# Mutating a nanobody against a bacterial immunity protein

The target is immunity protein 10 of a polymorphic toxin system from Pseudomonadota, possibly just one domain of it. The binding site spans strands rich in aromatic side chains and neighboring loops that carry both aromatic and acidic ones. The binder is a 115-residue nanobody.

Target sequence: MMTYDLYGVECLNLVSAKAQIEALAGILFEERDSTYHGGVYYLYGDNSSEHFVLKNNIDPYDGEPVEQEFSDYPVLLYVNATGRSLELMEILKRKAGFSLLRHEVF

Starting nanobody: QVQLVESGGGLVQAGGSLRLSCAASGFNLKYAIRYWYRQAPGKEREWVAAIRMGDGKTEYADSVKGRFTISRDNAKNTVYLQMNSLKPEDTAVYYCYVNYSTEYWGQGTQVTVSA

Co-folded model of the target and the binder:
């Protein structure tokens, strides 16, 4: 059973959020710059396993929020296909002050 | 994992129509911007159409405006491309592309338009 969680980050810019998540979750992000509509984002992992994506809540194509319901959050963290959702919620909500915006189980 | 599977391609005479489908699993497409791209032999992959999450705003490349329509069925977790008034220059492999957090691509479906 794999979980897809979305967190909003209000008080940190993208680079600061990257550093904090790397320290707290023990991961290392790699920067991606898409030649298509993906834009620039930080990625840990790949589509076959747990993968984290950290990005600005701005669609580079039209300047609108990527997550329009959550326009108040300038930075978004996606925690995809994770088996450790509860552990990460504890770390991210309590220690980093991130807001859980969406939680889906597949 | 997210999987995207295109279907509906084939051989059609110029002036004809085809409807492409892209079915997703492992993710709700309603949270994503959904795109169709195409790649003709010897050319770079090019954008064709997009449909946004939420309000379903659509956009099209100039070369297909008025002929192609992108649409969605969130209950079936599927995005469609209705292609009308097809021309030989529309011949290409058509790809489903989904932007949610990161980028996901389908395997492609071949469309061949004969004169």

Residues are numbered sequentially along each chain, not by an antibody scheme. Every structure and binding change here is a computational prediction, not an observation. Mutations are always in the nanobody, and target residues are marked as such. Each mutant is built from and compared with the reference, the best design so far.

Mutant 1. What does G26R+R52T do in CDR1 and CDR2? Result: predicted binding is weaker. G26 only grazes target Y4 and F106, while R52 forms salt bridges with target D59 and D62, which neutral threonine cannot do. The mutant has no reliable pose, and either mutation could be responsible.

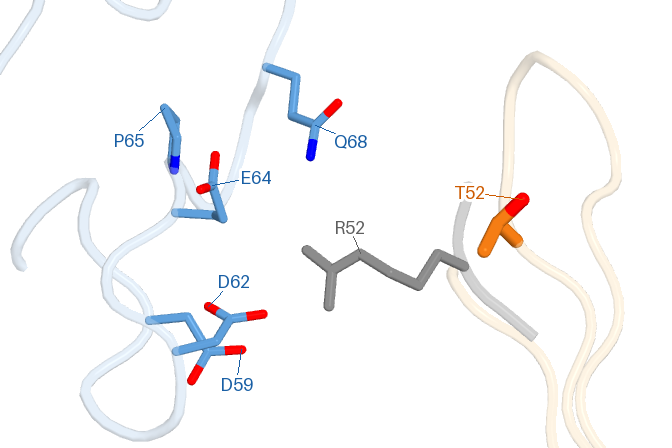
R52T near target D59 and D62, with the old side chain gray, the new one orange and target residues blue. In every panel, a dashed line is a polar contact in that particular model; only those that persist from model to model count as bonds in the text.

Mutant 2. How does Y104F, in CDR3, compare? Result: it ranks lower. Y104 rests against target N47 and hydrogen-bonds to target H51. Phenylalanine keeps the ring but lacks the hydroxyl, so that polar group probably matters, though the mutant's placement is uncertain.

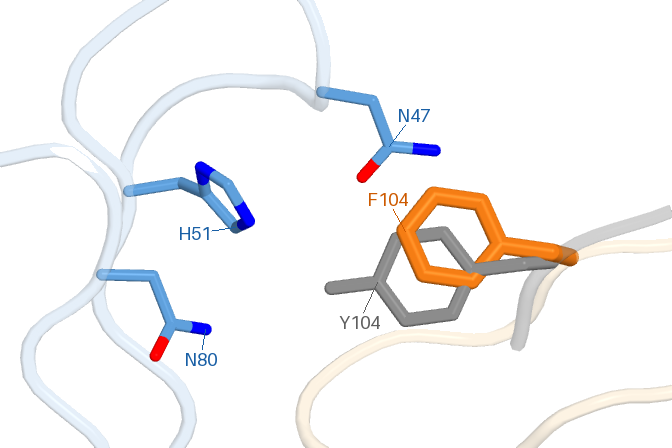
Y104F with target N47, H51 and N80.

Mutant 3. What happens with Y31Q+Y100E+E103R, across CDR1 and CDR3? Result: predicted affinity falls sharply. In the reference, Y31 lies against target R102 and E104, Y100 against target Y78, and E103 hydrogen-bonds to target S34. Two rings go and a charge is reversed at once; with no dependable pose, the blame cannot be divided.

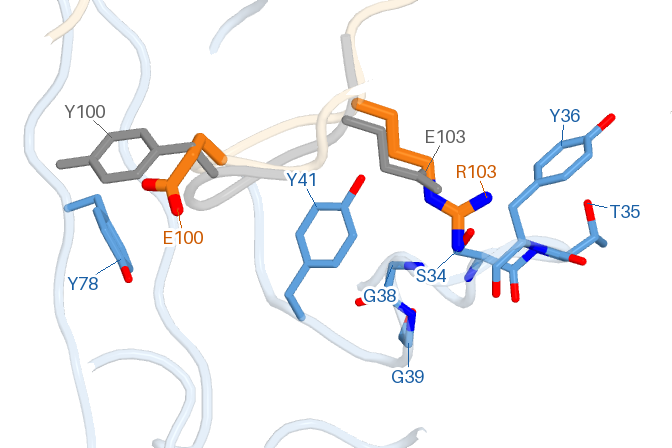
E103R and Y100E laid onto the reference pose, with target S34, Y36, G38 and Y78.

Mutant 4. What about R52H+E59F, both in CDR2? Result: the pair is disfavored by the calculation. Histidine is shorter than arginine and mostly neutral, a poor partner for target D59 and D62. Phenylalanine replaces a glutamate that just brushes target Y61. Either might contribute, and the binding geometry is unresolved.

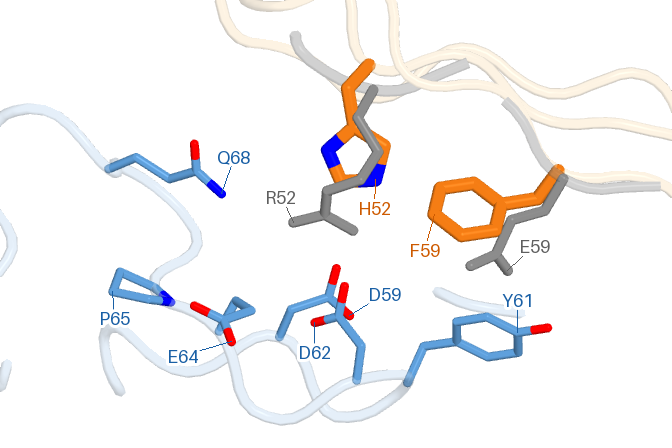
R52H and E59F laid onto the reference pose, near target D59, Y61 and D62.

Mutant 5. How does N99P fare in CDR3? Result: it is a poorer predicted binder. N99 hydrogen-bonds to the backbone of target H37. Proline has no hydrogen-bond donor and restricts the loop's shape, both plausible costs, but there is no trustworthy structure to check.

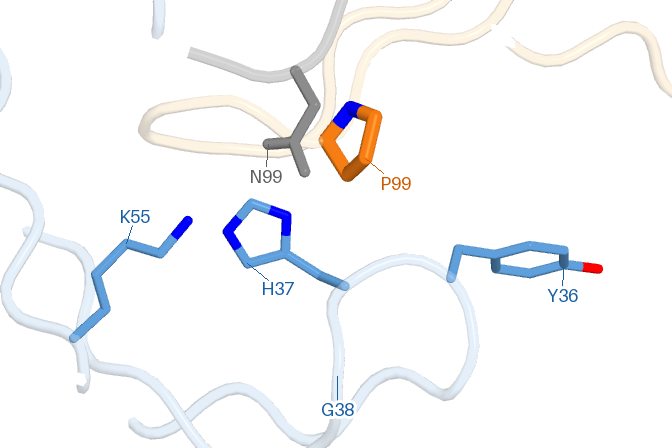
N99P beside target H37, G38 and K55.

Mutant 6. What comes of exchanging aromatics in CDR1 and CDR3 with Y31F+Y100W+Y104F? Result: predicted binding is much weaker. The three tyrosines hydrogen-bond to target E104, R102 and H51, respectively. All lose their hydroxyls, and tryptophan adds bulk. No clear pose emerges, but the larger drop than with Y104F alone suggests that at least one of the other mutations also costs something.

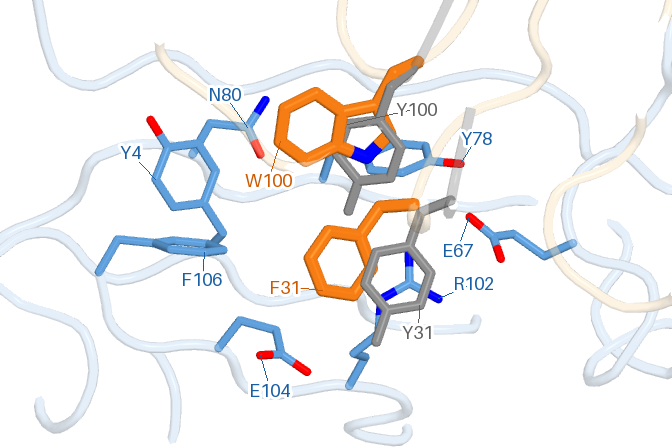
Y100W and Y31F near target Y78, R102 and E104.

Mutant 7. What does T102M do in CDR3? Result: predicted affinity rises. Threonine hydrogen-bonds to target Y41 and touches both it and target V53. Methionine gives up the bond but keeps both packing partners, and its long, flexible, nonpolar side chain probably suits this patch better. Target N47 also loses a backbone bond from E103 while gaining contacts with the nanobody's Q1 and V2. This mutant becomes the reference.

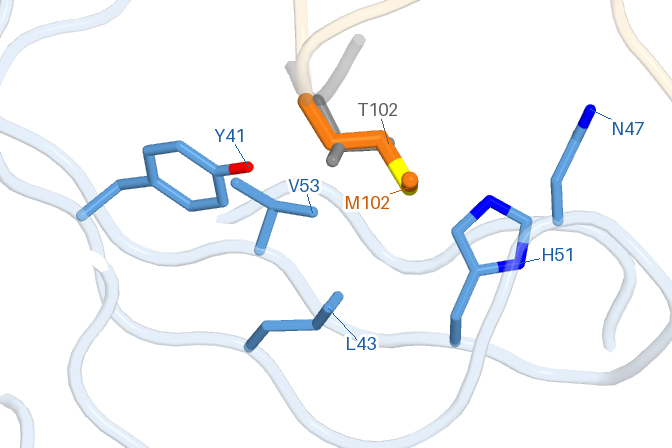
T102M among target Y41, L43, H51 and V53.

Mutant 8. And Y97S, at the base of CDR3? Result: it ranks below the reference. Y97 packs against target Y36 and H37 and hydrogen-bonds to the backbone of target G38. Serine manages only a hydrogen bond to target H37, and framework residues Y37 and W47 lose contacts with that histidine. In this setting, the large ring seems to support the fit around the target loop.

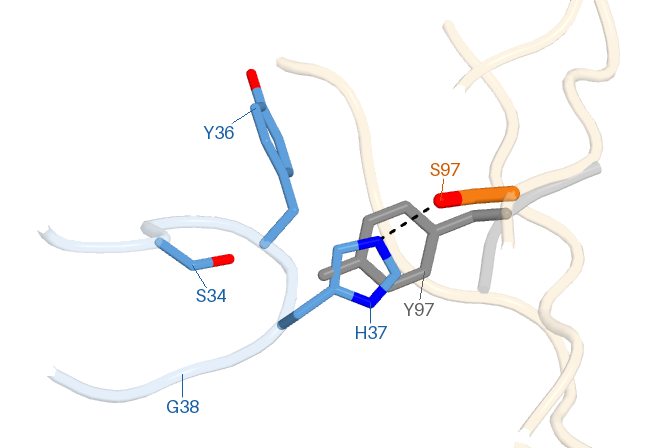
Y97S next to target Y36, H37 and G38.

Mutant 9. How does N99L, in CDR3, turn out? Result: it is a far poorer predicted binder. In the current reference, N99 sits against target H37 and G38 and hydrogen-bonds to target K55 and the H37 backbone. Leucine is similar in size but cannot make those side-chain bonds. That may explain the loss, although the mutant cannot be placed reliably.

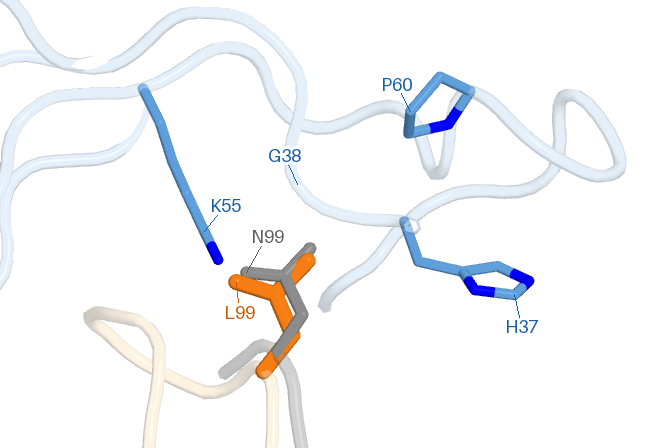
N99L with target H37, G38 and K55.

Mutant 10. What about Y100R+S101Y, neighbors in CDR3? Result: the calculation strongly disfavors them. Y100 hydrogen-bonds to target E67 and R102, while small S101 fits against target V53 and Y78. Arginine could repel target R102, and tyrosine could overcrowd position 101. Both remain guesses without a credible pose.

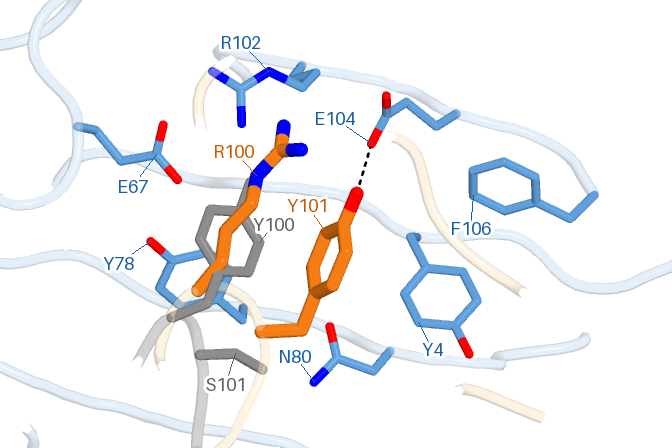
S101Y and Y100R near target E67, Y78, N80 and R102.

Mutant 11. What happens when CDR3 takes Y97S+N99L+S101G? Result: predicted binding is stronger. S97 has no lasting target contact, and L99 packs against target H37. G101 keeps the backbone bond to target K55 but sheds serine's contacts with target V53, Y78 and N80. Elsewhere, G26 and Y100 now engage target Y4. Since Y97S and N99L each rank lower alone, glycine may let the loop settle in a way that accommodates them. All three mutations pass into the new reference.

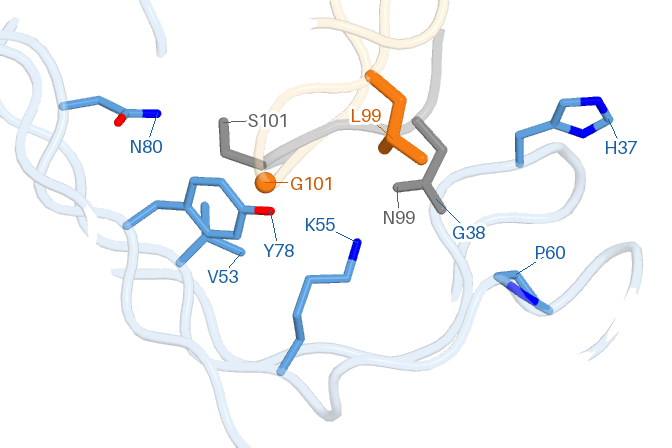
S101G and N99L with target H37, V53, K55 and Y78.

Mutant 12. How does F27L compare in CDR1? Result: predicted affinity falls. Leucine still touches target Y4, as phenylalanine does, though with a smaller side chain. Farther away, M102 loses contact with target Y41, and E103 with target G38. The local contacts do not clearly explain the drop.

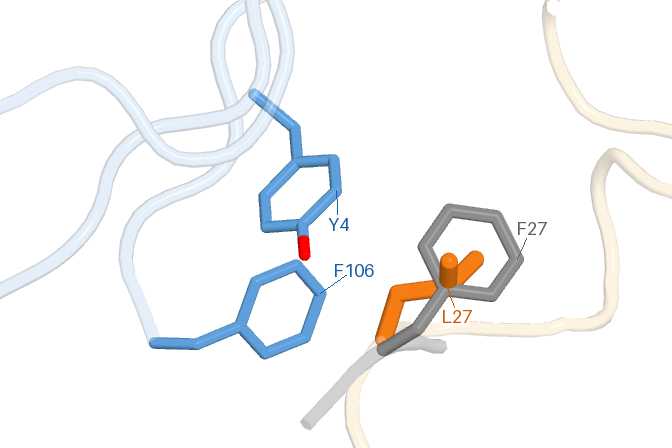
F27L beside target Y4 and F106.

Mutant 13. What does F27M+R52Y+E103R do, with one mutation in each CDR? Result: it ranks far lower. M27 reaches target F106 as well as Y4, while Y52 replaces the salt bridges with a hydrogen bond to target D59. R103 turns to target Y36, abandoning glutamate's bonds to target S34 and the backbone of target H37 and G38. The charge reversal is a reasonable suspect, but it is not isolated.

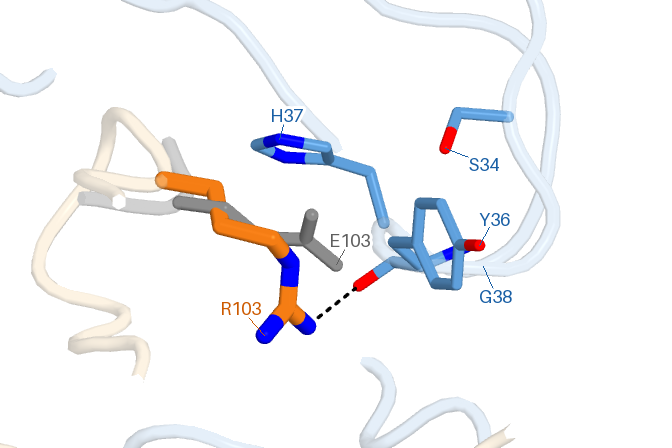
E103R with target S34, Y36, H37 and G38.

Mutant 14. And I33L+R52S+E103D, again spread over the CDRs? Result: predicted binding is about the same. Position 33 has little target contact before or after. D103 keeps the negative charge, the bond to target S34 and packing against target H37. S52 loses the salt bridges altogether, so they appear dispensable here, unless the other mutations compensate. The reference stays as it is.

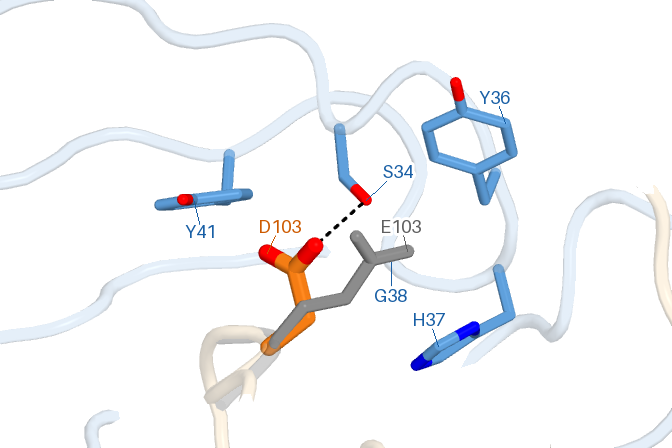
E103D with target S34, H37 and G38.

Mutant 15. What comes of F27L+D55G, in CDR1 and CDR2? Result: the pair is favored by the calculation. L27 stays against target Y4, and N28 gains a hydrogen bond to target E104. D55 only skims target Q68, and glycine makes no persistent contact. F27L alone ranks lower against the same reference, so D55G makes the difference in this pairing, perhaps by freeing the turn or removing a negative charge near an acidic target loop. Both are carried forward.

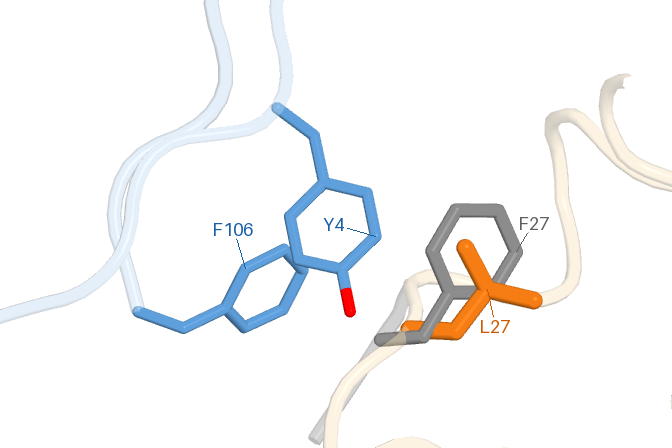
F27L in the double mutant, with target Y4 and F106.

Mutant 16. What does G101S, restoring the original CDR3 residue, do? Result: predicted affinity drops steeply. Serine keeps the backbone bond to target K55 and regains its contacts with target V53, Y78 and N80. However, Y100 and Y104 lose their hold on target N80, and L27 leaves target Y4. In this remodeled loop, even a small side chain seems to displace more useful interactions.

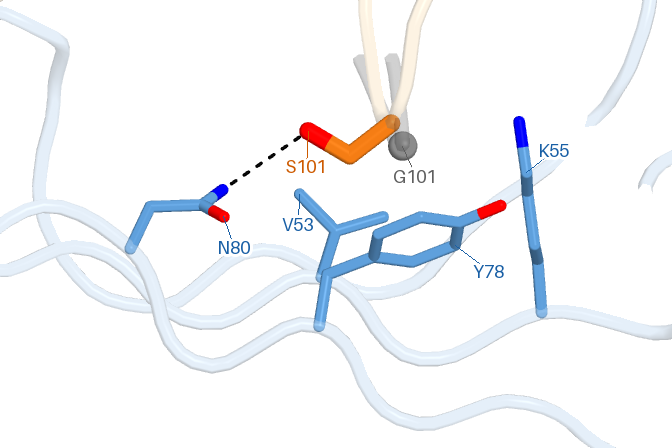
G101S among target V53, K55, Y78 and N80.

Mutant 17. How does Y104H fare in CDR3? Result: it is a much poorer predicted binder. Y104 now hydrogen-bonds to target H51 and N80 while resting on target N47. Histidine is polar but shorter, and only grazes target N47 and H51. Together with Y104F, this suggests that the position needs both tyrosine's reach and its hydroxyl.

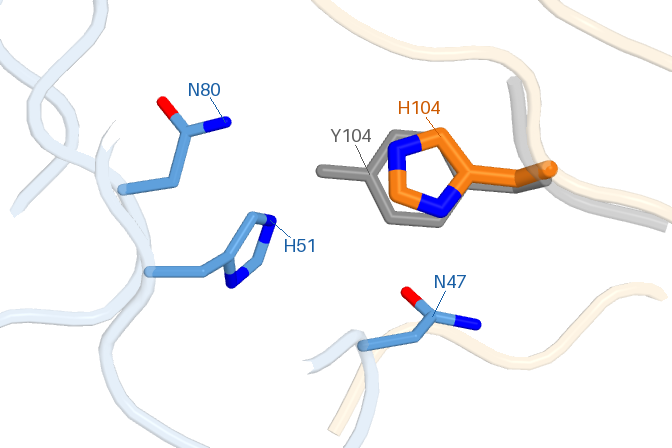
Y104H near target N47, H51 and N80.

Mutant 18. What about R52I+L99H, in CDR2 and CDR3? Result: predicted binding is far weaker. I52 loses the salt bridges to target D59 and D62. H99 keeps leucine's packing against target H37 and adds hydrogen bonds to it and target K55, but Y37 loses its contacts with target H37, and M102 with target Y41. The new bonds may come at the expense of the surrounding fit, though neither mutation is tested alone.

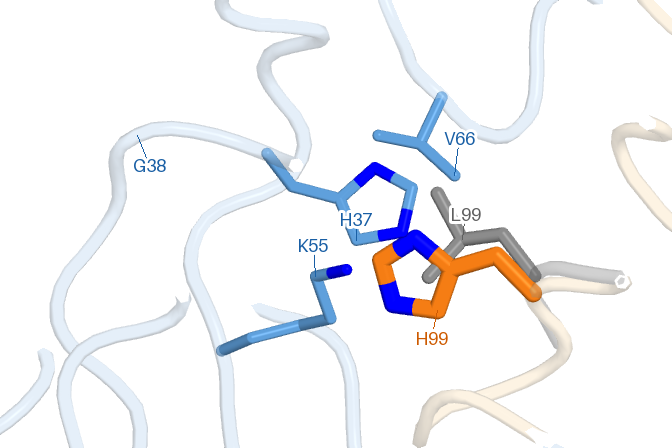
L99H with target H37, G38 and K55.

The best design overall is mutant 15, carrying F27L+D55G+Y97S+N99L+S101G+T102M. It ranks far above the starting nanobody, and its interface is modeled with confidence.

Final nanobody: QVQLVESGGGLVQAGGSLRLSCAASGLNLKYAIRYWYRQAPGKEREWVAAIRMGGGKTEYADSVKGRFTISRDNAKNTVYLQMNSLKPEDTAVYYCSVLYGMEYWGQGTQVTVSA

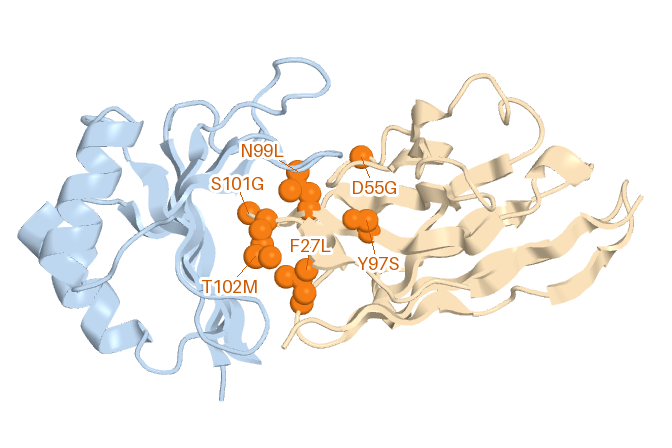
The final complex, with the target pale blue, the nanobody pale orange and side chains that differ from the start as orange spheres.

So what does this target want? The predictions favor an interface centered on CDR3, with tyrosine at 104 to reach target H51 and N80, and methionine at 102 against target Y41, H51 and V53. They favor glycine at 101 once S97 and L99 are present. Those three are best treated as a set, since the serine and leucine each rank lower alone. Y100, against target Y4, Y78 and N80, and an acidic residue at 103, bonded to target S34, also look worth keeping, although both positions are only changed alongside others.

Around that core, the modeled nanobody surrounds target Y36 and H37 with Y35, Y37, R45, L99 and W105. CDR1 supplies a nonpolar side chain at 27 against target Y4 and a tyrosine at 31 against target R102 and E104. In CDR2, glycine at 55 is favored alongside L27. Arginine at 52 complements target D59 and D62, but one mutant loses it at no net predicted cost.

The calculation argues against proline at 99, phenylalanine or histidine at 104, and serine at 101 in the remodeled loop. Combinations that put arginine at 103 or replace Y100 also rank far lower. An added contact is best judged by what happens to its neighbors, because several mutants gain hydrogen bonds and still lose predicted affinity.